# Substitutions in a nanobody against a cupin domain protein

The target was a cupin type-2 domain-containing protein from the Terrabacteria group, possibly one domain of a longer chain. Cupins are built around a small β-barrel. The binder was a nanobody, whose three loops (CDR1, CDR2 and CDR3) usually do most of the gripping. Both chains are numbered sequentially from their first residue. Every structure and outcome below is a model's reading of the interface; none was measured at the bench.

Target sequence: MILNSEAIKPFDFDGLSIRDFTATLNTSSSLAHIRVLPHTSHRRAWSKESDKYYYVISGQLQFVLDAVEYTLKAGDVCIVSQGHKFSYANTTETPVDLLLIHTPKFNIDAEIFDE

Starting nanobody sequence: QVQLVESGGGLVQPGGSLRLSCAASGSISDDIVNGWYRQAPGKQRELVAHIIGQGYTKYADSVKGRFTISRDNAKNTVYLQMNSLKPEDTAVYYCNEAPSSSYARILRGDVGGSSWGQGTQVTVSS

A model of the two together, with the target as the first chain:
């Protein structure tokens, strides 16, 4: 199966632009592209069910995992294991593009967000 | 401000089905979170279901497996298919919408800034 990225319209989720290639598919894992605009952040969250694999396609992202801050750049990966708390922010003046994988597949009922 | 109008409520026997519709005056898109809430007499309004983005759905535990939320963006309409209805489903059902950028707050129960319909009565009785 081939999916054309232009056939998948991104949507806004809490200020993030998300294109989920697997949203309508019965797959064991999810794969999405996220664009993080300058000065945009993801609030602290975790998954009850899934490991998350964040691959930085381009740009620089401040990533907090288990209360420890990291600077990720293009080619870097953050693996957020099930139940581990994370947040991130684009503190730069250029967009950050991420690839995000969930395994098992993303389930919004399993996503927990902090204040 | 978006106007929302619910329809499809009525009287139904236990075990029966109803389909609620919510017509929006504005455009519905993947950047909108749509929801159904209900309020029984003397109780607080409670979440029934949300739909967001490319079809991500969340349900209250009391309705999982019996109710299905859907939307048709081209028709600006949100639906709630209610099957296997029980007397405890008796309530006024309200639809709402809010920007998807607010969804994390909405998940915590903060529905401020939402647009609401006027409600439609669902009564499940012998």
């Amino acid at each position: 199966m081939i999916l054309n990225s232009e056939a998948i319209k991104p949507f806004d989720f809490d200020g993030l632009s998300i294109r989920d290639f697997t949203a309508t598919l019965n797959t064991s894992s999810s794969l999405a592209h996220i664009r993080v605009l300058p000065h945009t952040s993801h609030r602290r969250a975790w998954s009850k069910e899934s490991d998350k694999y964040y691959y930085v396609i381009s740009g620089q992202l401040q990533f907090v995992l288990d209360a420890v801050e990291y600077t990720l750049k293009a080619g870097d990966v953050c693996i957020v294991s099930q139940g581990h708390k994370f947040s991130y922010a684009n503190t730069t003046e250029t967009p950050v593009d991420l690839l995000l994988i969930h395994t098992p597949k993303f389930n919004i009922d399993a996503e927990i967000f902090d204040e | 401000q978006v106007q929302l109008v619910e329809s499809g409520g009525g009287l139904v026997q236990p075990g029966g089905s109803l389909r609620l519709s919510c017509a929006a005056s504005g455009s519905i898109s993947d950047d909108i979170v749509n929801g159904w809430y209900r309020q029984a007499p003397g109780k607080q309004r409670e979440l029934v279901a949300h739909i967001i983005g490319q079809g991500y759905t969340k349900y209250a535990d009391s309705v999982k497996g019996r109710f299905t939320i859907s939307r048709d963006n081209a028709k600006n309409t949100v639906y709630l298919q209610m099957n296997s209805l029980k007397p405890e489903d008796t309530a006024v059902y309200y639809c709402n919408e809010a920007p998807s950028s607010s969804y994390a707050r909405i998940l915590r129960g903060d529905v401020g800034g939402s647009s609401w319909g006027q409600g439609t009565q669902v009564t499940v009785s012998s």

The starting design had no settled placement on the target. Its loops offered tyrosines, acidic residues and a long CDR3, but the model could not say with confidence which target residues they met. This was the first reference, and each mutant was compared with the best design so far.

## Y56→M

Y56 sits in CDR2. With Y56→M adopted, the target was predicted to be held more weakly, so the reference stayed as it was. Neither side chain had a reliable set of contacts. Methionine is flexible and greasy but lacks tyrosine's ring and hydroxyl, and losing those may have mattered.

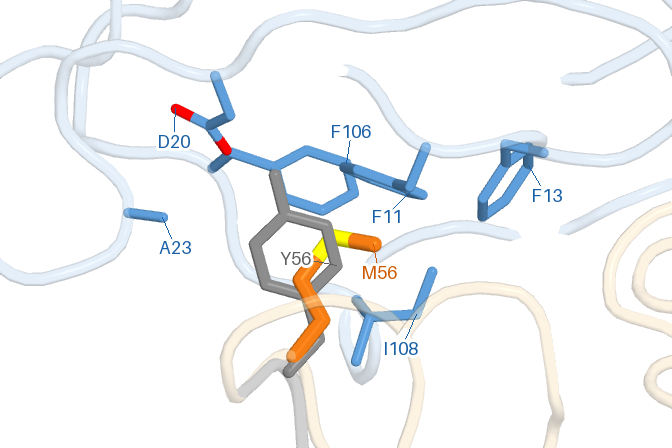
Close-up of Y56→M, with the old side chain in gray, the new one in orange and target residues, including F11, D20 and I108, in blue. Throughout, dashed lines are the polar contacts of just the one model drawn; the description keeps to bonds found in a majority of the models.

## D31→Y

D31 belongs to CDR1. What happened to predicted binding with D31→Y was that it went down, and the substitution was dropped. It exchanged a small, negatively charged side chain for a large aromatic one. With both placements uncertain, no contact accounts for the result.

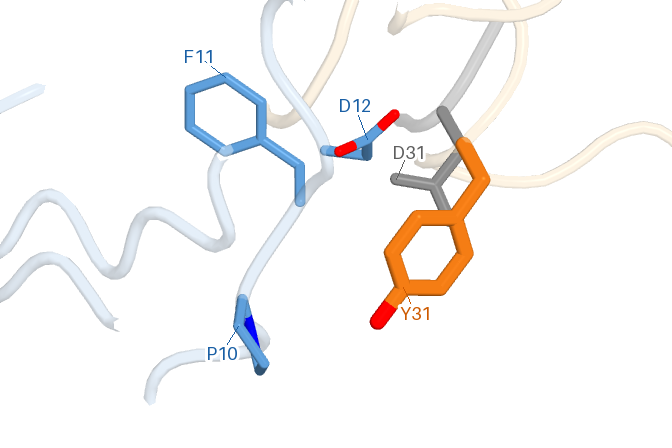
Close-up of D31→Y near target residues P10, F11 and D12.

## S100→R, A104→S, L107→I and R108→Y

All four positions lie in CDR3. According to the prediction, this combination made the binder worse at holding the target, and the reference was kept. No trustworthy contacts were available before or after. The set added a positive charge at 100 and removed one at 108, while making smaller changes at 104 and 107, so the decline cannot be pinned on any one of them.

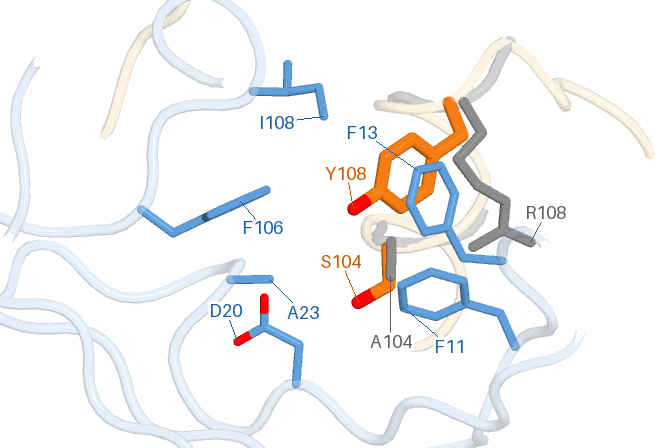
Close-up of R108→Y and A104→S, with the old binder laid onto the new pose and target residues including F11, F13 and I108.

## D30→E, Y59→P, Y103→R and R108→L

This mutant changed CDR1 at 30, CDR2 at 59 and CDR3 at 103 and 108. When the four substitutions were introduced into the reference, predicted binding declined, and none was retained. The interface remained unresolved. Two tyrosines were lost together, one to a rigid proline and one to a charged arginine, but their effects cannot be separated from each other or from the remaining changes.

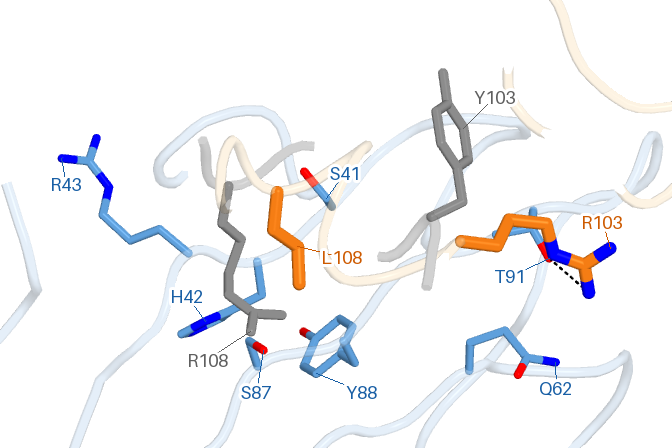
Close-up of R108→L and Y103→R, with the old binder laid onto the new pose and target residues including R43, Q62 and Y88.

## Y56→K

Here the CDR2 tyrosine was replaced by a long, positively charged side chain. With Y56→K adopted, the target was expected to be held more weakly, and the reference did not change. Again there was no dependable placement on either side. Like methionine, lysine lacks the aromatic ring, which may be the shared weakness of the two replacements.

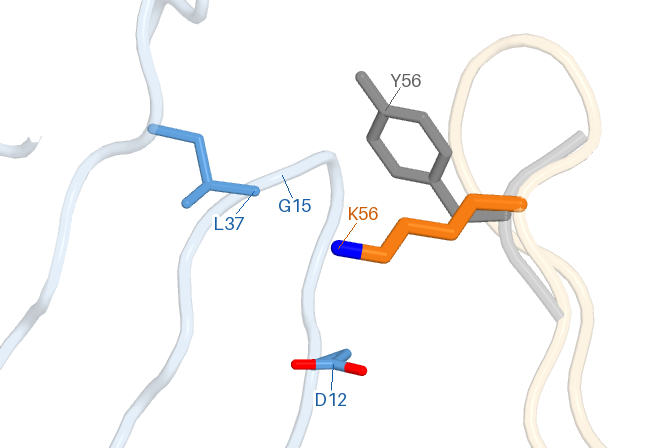
Close-up of Y56→K, with the old binder laid onto the new pose and target residues D12, G15 and L37.

## G53→V, S100→G, Y103→V and A104→L

One change fell in CDR2 and three in CDR3. What happened to predicted binding with this set was that it stayed about the same, so the substitutions were not carried forward. The mutant did show contacts that the reference could not: the binder's V103 rested against the target's F11, F13 and I108, and its L104 against D14, R43 and F113. V53 and G100 had no lasting contact. Leucine at 104 could cover its neighbors but could not hydrogen-bond to the charged D14 and R43, which may have limited its value.

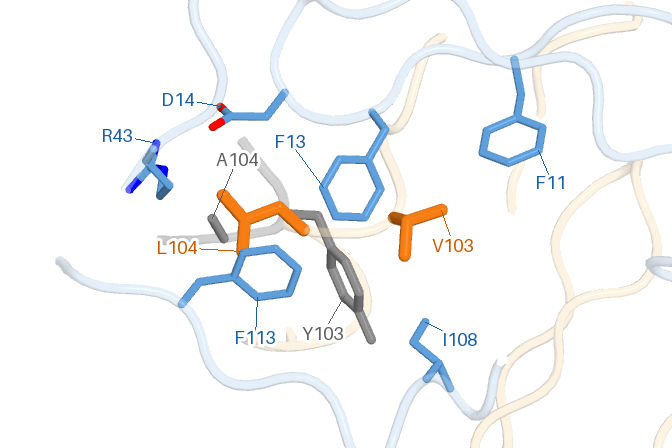
Close-up of A104→L and Y103→V near target residues including F11, F13, D14 and R43.

## A104→T

This substitution changed only the CDR3 alanine. According to the prediction, A104→T made the binder better at holding the target, and the mutant became the new reference. Alanine's contacts had been unclear. T104 hydrogen-bonded to the target's D14 and R43 and also lay against both of them and F113. Threonine pairs a hydroxyl with a small methyl group, so it probably suited a spot where charged residues adjoin an aromatic one.

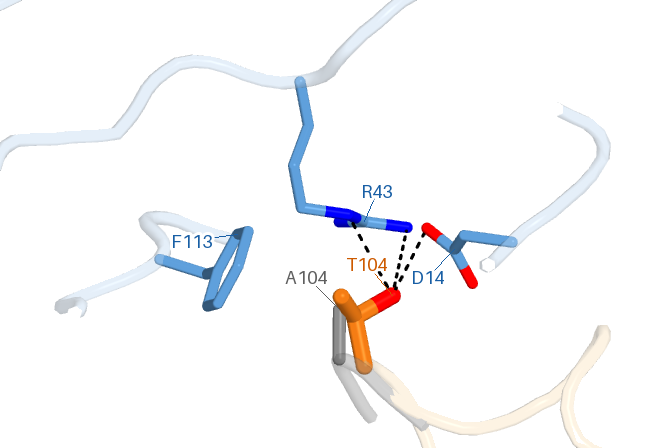
Close-up of A104→T near target residues D14, R43 and F113.

## R108→F

R108 lies further along CDR3. When R108→F was introduced into the reference, predicted binding improved, and phenylalanine was carried forward. The arginine had touched E115 but sat near the target's R43, another positive charge. F108 instead covered R43, F113, D114 and E115. Removing the like charge and adding a broad aromatic surface probably helped. Elsewhere, T104 gained a hydrogen bond from its backbone to D14, while D31 lost its contact with F11 and L107 its contact with F113.

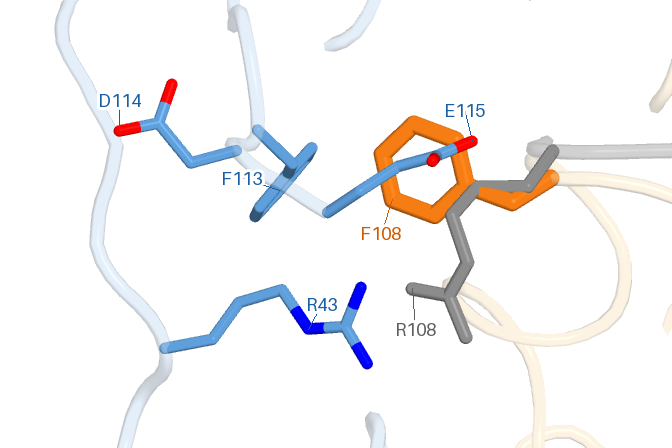
Close-up of R108→F near target residues R43, F113, D114 and E115.

## F108→E

The new aromatic side chain was next exchanged for a negatively charged one. With F108→E adopted, the target was predicted to be held more weakly, and F108 stayed. E108 formed a salt bridge with R43 but gave up the packing against R43, F113, D114 and E115. One ionic partner probably did not repay that lost surface, especially with two acidic target residues nearby. The gains of a T104 backbone hydrogen bond to R43 and an L107 contact with F113 did not rescue the mutant.

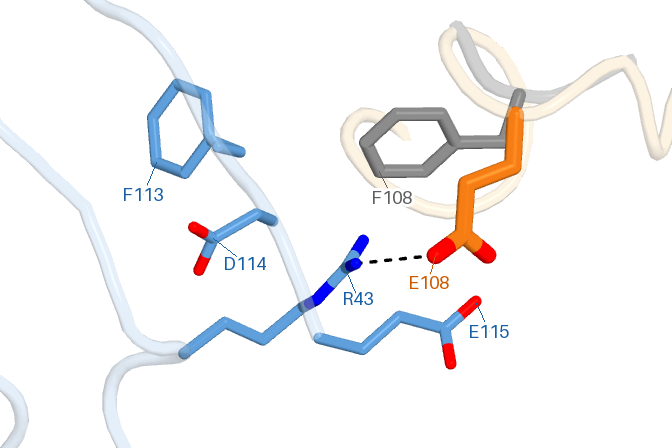
Close-up of F108→E near target residues R43, F113, D114 and E115.

## T104→F

This substitution put a large aromatic side chain at CDR3 position 104. What happened to predicted binding with T104→F was that it went down, so T104 was kept. F104 still lay against D14, R43 and F113, and it added F13, but T104's hydrogen bonds to D14 and R43 disappeared. The backbone bonds from S100 and Y103 to D14 also went, as did F108's contact with R43; Q54 gained one with D20. Extra bulk was probably a poor substitute for polar contacts beside two charged residues.

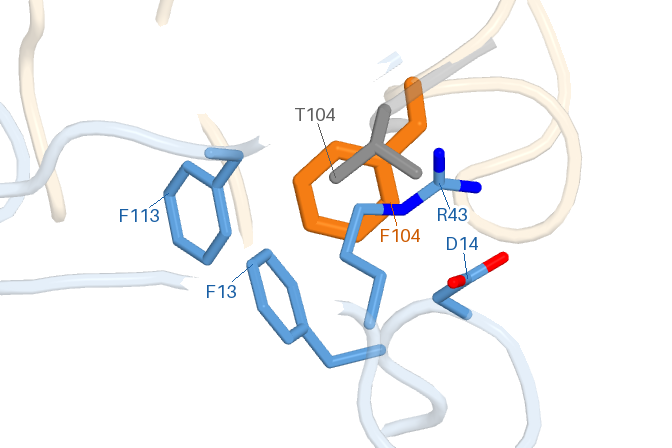
Close-up of T104→F near target residues F13, D14, R43 and F113.

## D31→S, Y59→H, S100→K and S101→T

These changes spanned all three loops. According to the prediction, together they made the binder far worse at holding the target, and the reference was retained. In the reference, the side chains of D31 and S100 both hydrogen-bonded to the backbone of the target's D12, and S100 also made a backbone-to-backbone bond with D14. Y59 and S101 had only slight contact. The mutant had no reliable placement, so the whole arrangement was in doubt. Disturbing two anchors at D12 may have contributed, but the damage cannot be divided among the four.

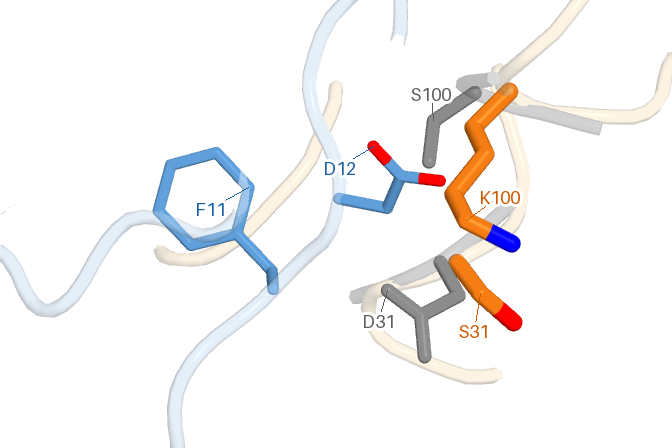
Close-up of S100→K and D31→S near target residues F11 and D12.

## Y103→F

This CDR3 substitution removed only a hydroxyl. When Y103→F was introduced into the reference, predicted binding declined, and the tyrosine stayed. Both side chains lay against F13 and I108, and both residues kept a backbone hydrogen bond to D14. The mutant even gained an L107 contact with F113. The listed contacts therefore do not explain the loss.

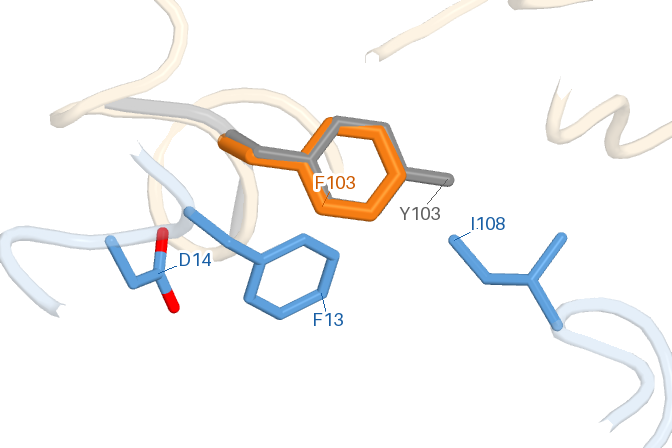
Close-up of Y103→F near target residues F13, D14 and I108.

## T104→S

Serine retained the hydroxyl at position 104 but lacked threonine's methyl group. With T104→S adopted, the target was predicted to be held more weakly, and the reference was unchanged. S104 kept the hydrogen bonds to D14 and R43, including the one from its backbone to D14, but it packed only against R43. Losing the methyl's cover over D14 and F113 is the likely cost, and L107's new contact with F113 did not make up for it.

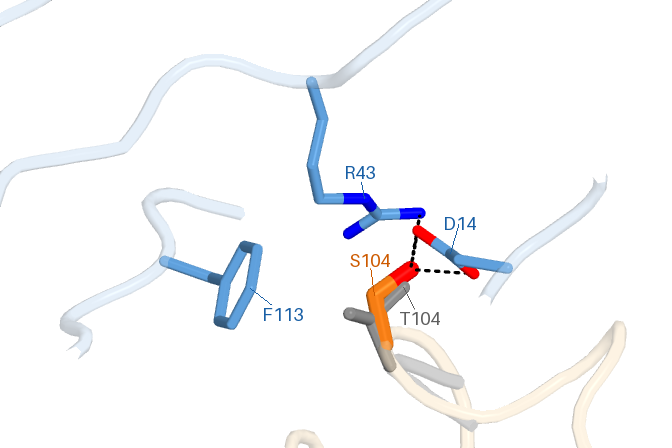
Close-up of T104→S near target residues D14, R43 and F113.

## G53→T

G53 is a CDR2 residue that only grazed the target's F11. What happened to predicted binding with G53→T was that it went down, and glycine was kept. T53 had no lasting target contact. Nearby, D30 gained a salt bridge with K9, and I52 a contact with F11. Those apparent gains leave the decline unexplained.

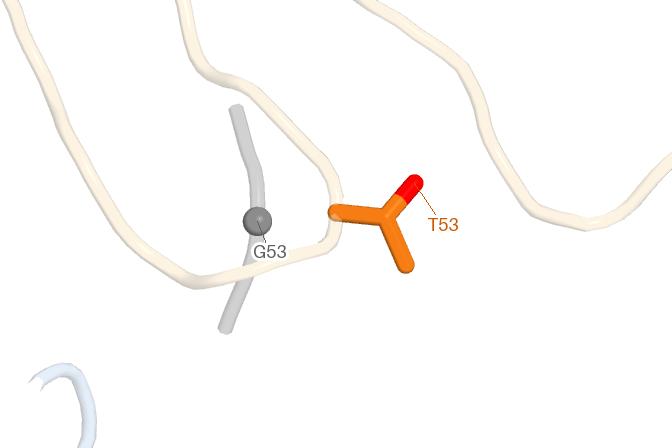
Close-up of G53→T, with the old binder laid onto the new pose and no target residue close enough to be drawn.

## Q54→P

Next to G53, this substitution swapped a polar, flexible side chain for a compact, rigid one. According to the prediction, Q54→P made the binder better at holding the target, and it was carried forward. Q54 had rested against A23; P54 touched both A23 and F11. Proline's nonpolar surface probably suited those neighbors, even though Y56 lost its contact with D20.

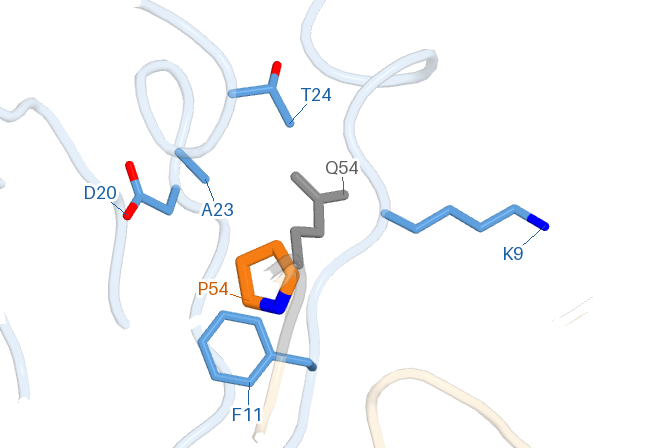
Close-up of Q54→P near target residues including F11, D20 and A23.

## D31→N, P54→Y, T104→S and F108→K

This mutant altered all three loops again. When the four substitutions were introduced into the reference, predicted binding declined, and none was adopted. N31 kept the hydrogen bond to D12's backbone and added contact with F11. Y54 reached I8, K9, F11, D20 and A23, with hydrogen bonds to the backbone of K9 and I18. Against that, S104 lost its packing on D14 and F113, while K108 gained a salt bridge with E115 but sat near the like-charged R43 and lost much of phenylalanine's coverage. The CDR3 losses may have outweighed the CDR2 gains, though the combination cannot prove it.

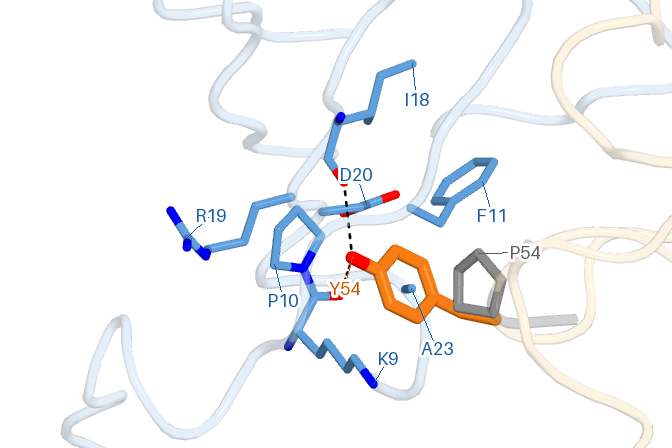
Close-up of P54→Y near target residues including K9, F11, I18 and D20.

## I32→L, I52→V, K58→R and V111→F

The changes fell in CDR1 at 32, CDR2 at 52 and 58, and CDR3 at 111. With all four adopted, the target was predicted to be held more tightly, and the mutant became the new reference. K58 had made a salt bridge with D109. R58 instead hydrogen-bonded to the backbone of I108 and E111 and lay against I108 and D109. V52 kept its predecessor's contact with F13, and Y59 gained a backbone hydrogen bond to D109. Positions 32 and 111 had no lasting contact before or after. Arginine's larger polar group may have helped, but the improvement belongs to the set.

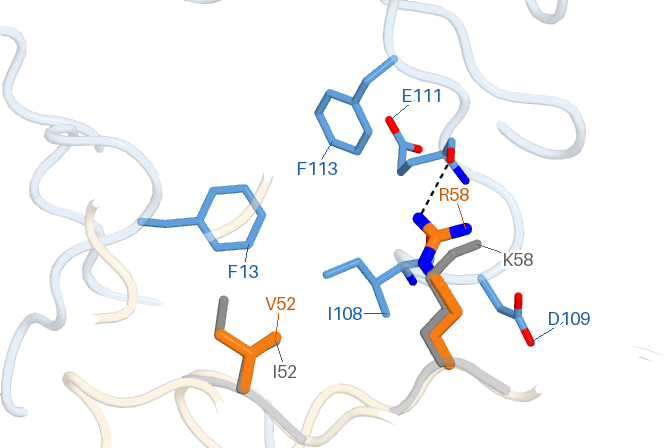
Close-up of K58→R and I52→V near target residues including F13, I108, D109 and E111.

## The final design

This last mutant was the best overall. It combined A104→T, R108→F, Q54→P, I32→L, I52→V, K58→R and V111→F, and was predicted to bind far better than the starting design, with a confidently placed interface.

Final nanobody sequence: QVQLVESGGGLVQPGGSLRLSCAASGSISDDLVNGWYRQAPGKQRELVAHIVGPGYTRYADSVKGRFTISRDNAKNTVYLQMNSLKPEDTAVYYCNEAPSSSYTRILFGDFGGSSWGQGTQVTVSS

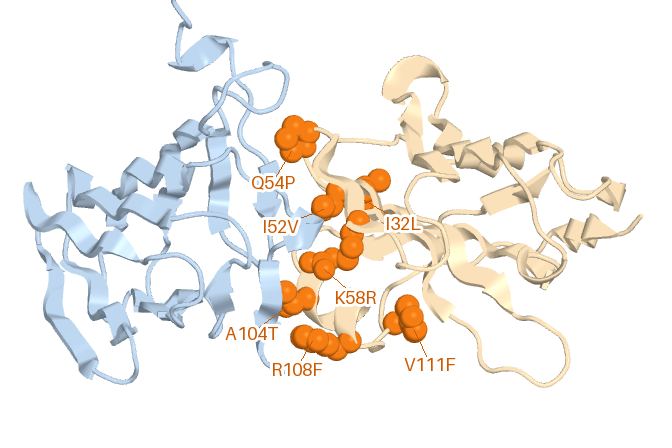
The whole final complex, with the target in pale blue, the binder in pale orange and the side chains that differ from the start as orange spheres.

## What this target wants from a binder

The predictions favor a CDR3 that combines polar contacts with aromatic cover. Position 104 wants a small side chain with both a hydroxyl and a methyl group: threonine was favored over alanine, serine and phenylalanine at D14, R43 and F113. Position 108 wants a broad, uncharged aromatic. Phenylalanine was favored over arginine and glutamate there, and lysine also lost out, though only in a combination. Position 103 should remain tyrosine, even though the contacts do not show why its hydroxyl matters.

In CDR2, compact proline at 54 suited F11 and A23; tyrosine made more contacts there, but only in a losing set. Y56 is worth keeping: in the final model it met F11, F106 and I108 and hydrogen-bonded to D20, and both methionine and lysine were predicted to be worse. Glycine was favored over threonine at 53. Arginine at 58 looks promising for the I108 to E111 stretch, but its own contribution was never isolated.

D31 and S100 are best left alone as partners for D12's backbone, with some doubt, because most changes there came in groups. The main things to avoid are a positive charge beside R43, bulk at 104 that sacrifices hydrogen bonds, and the assumption that more contacts always mean tighter predicted binding.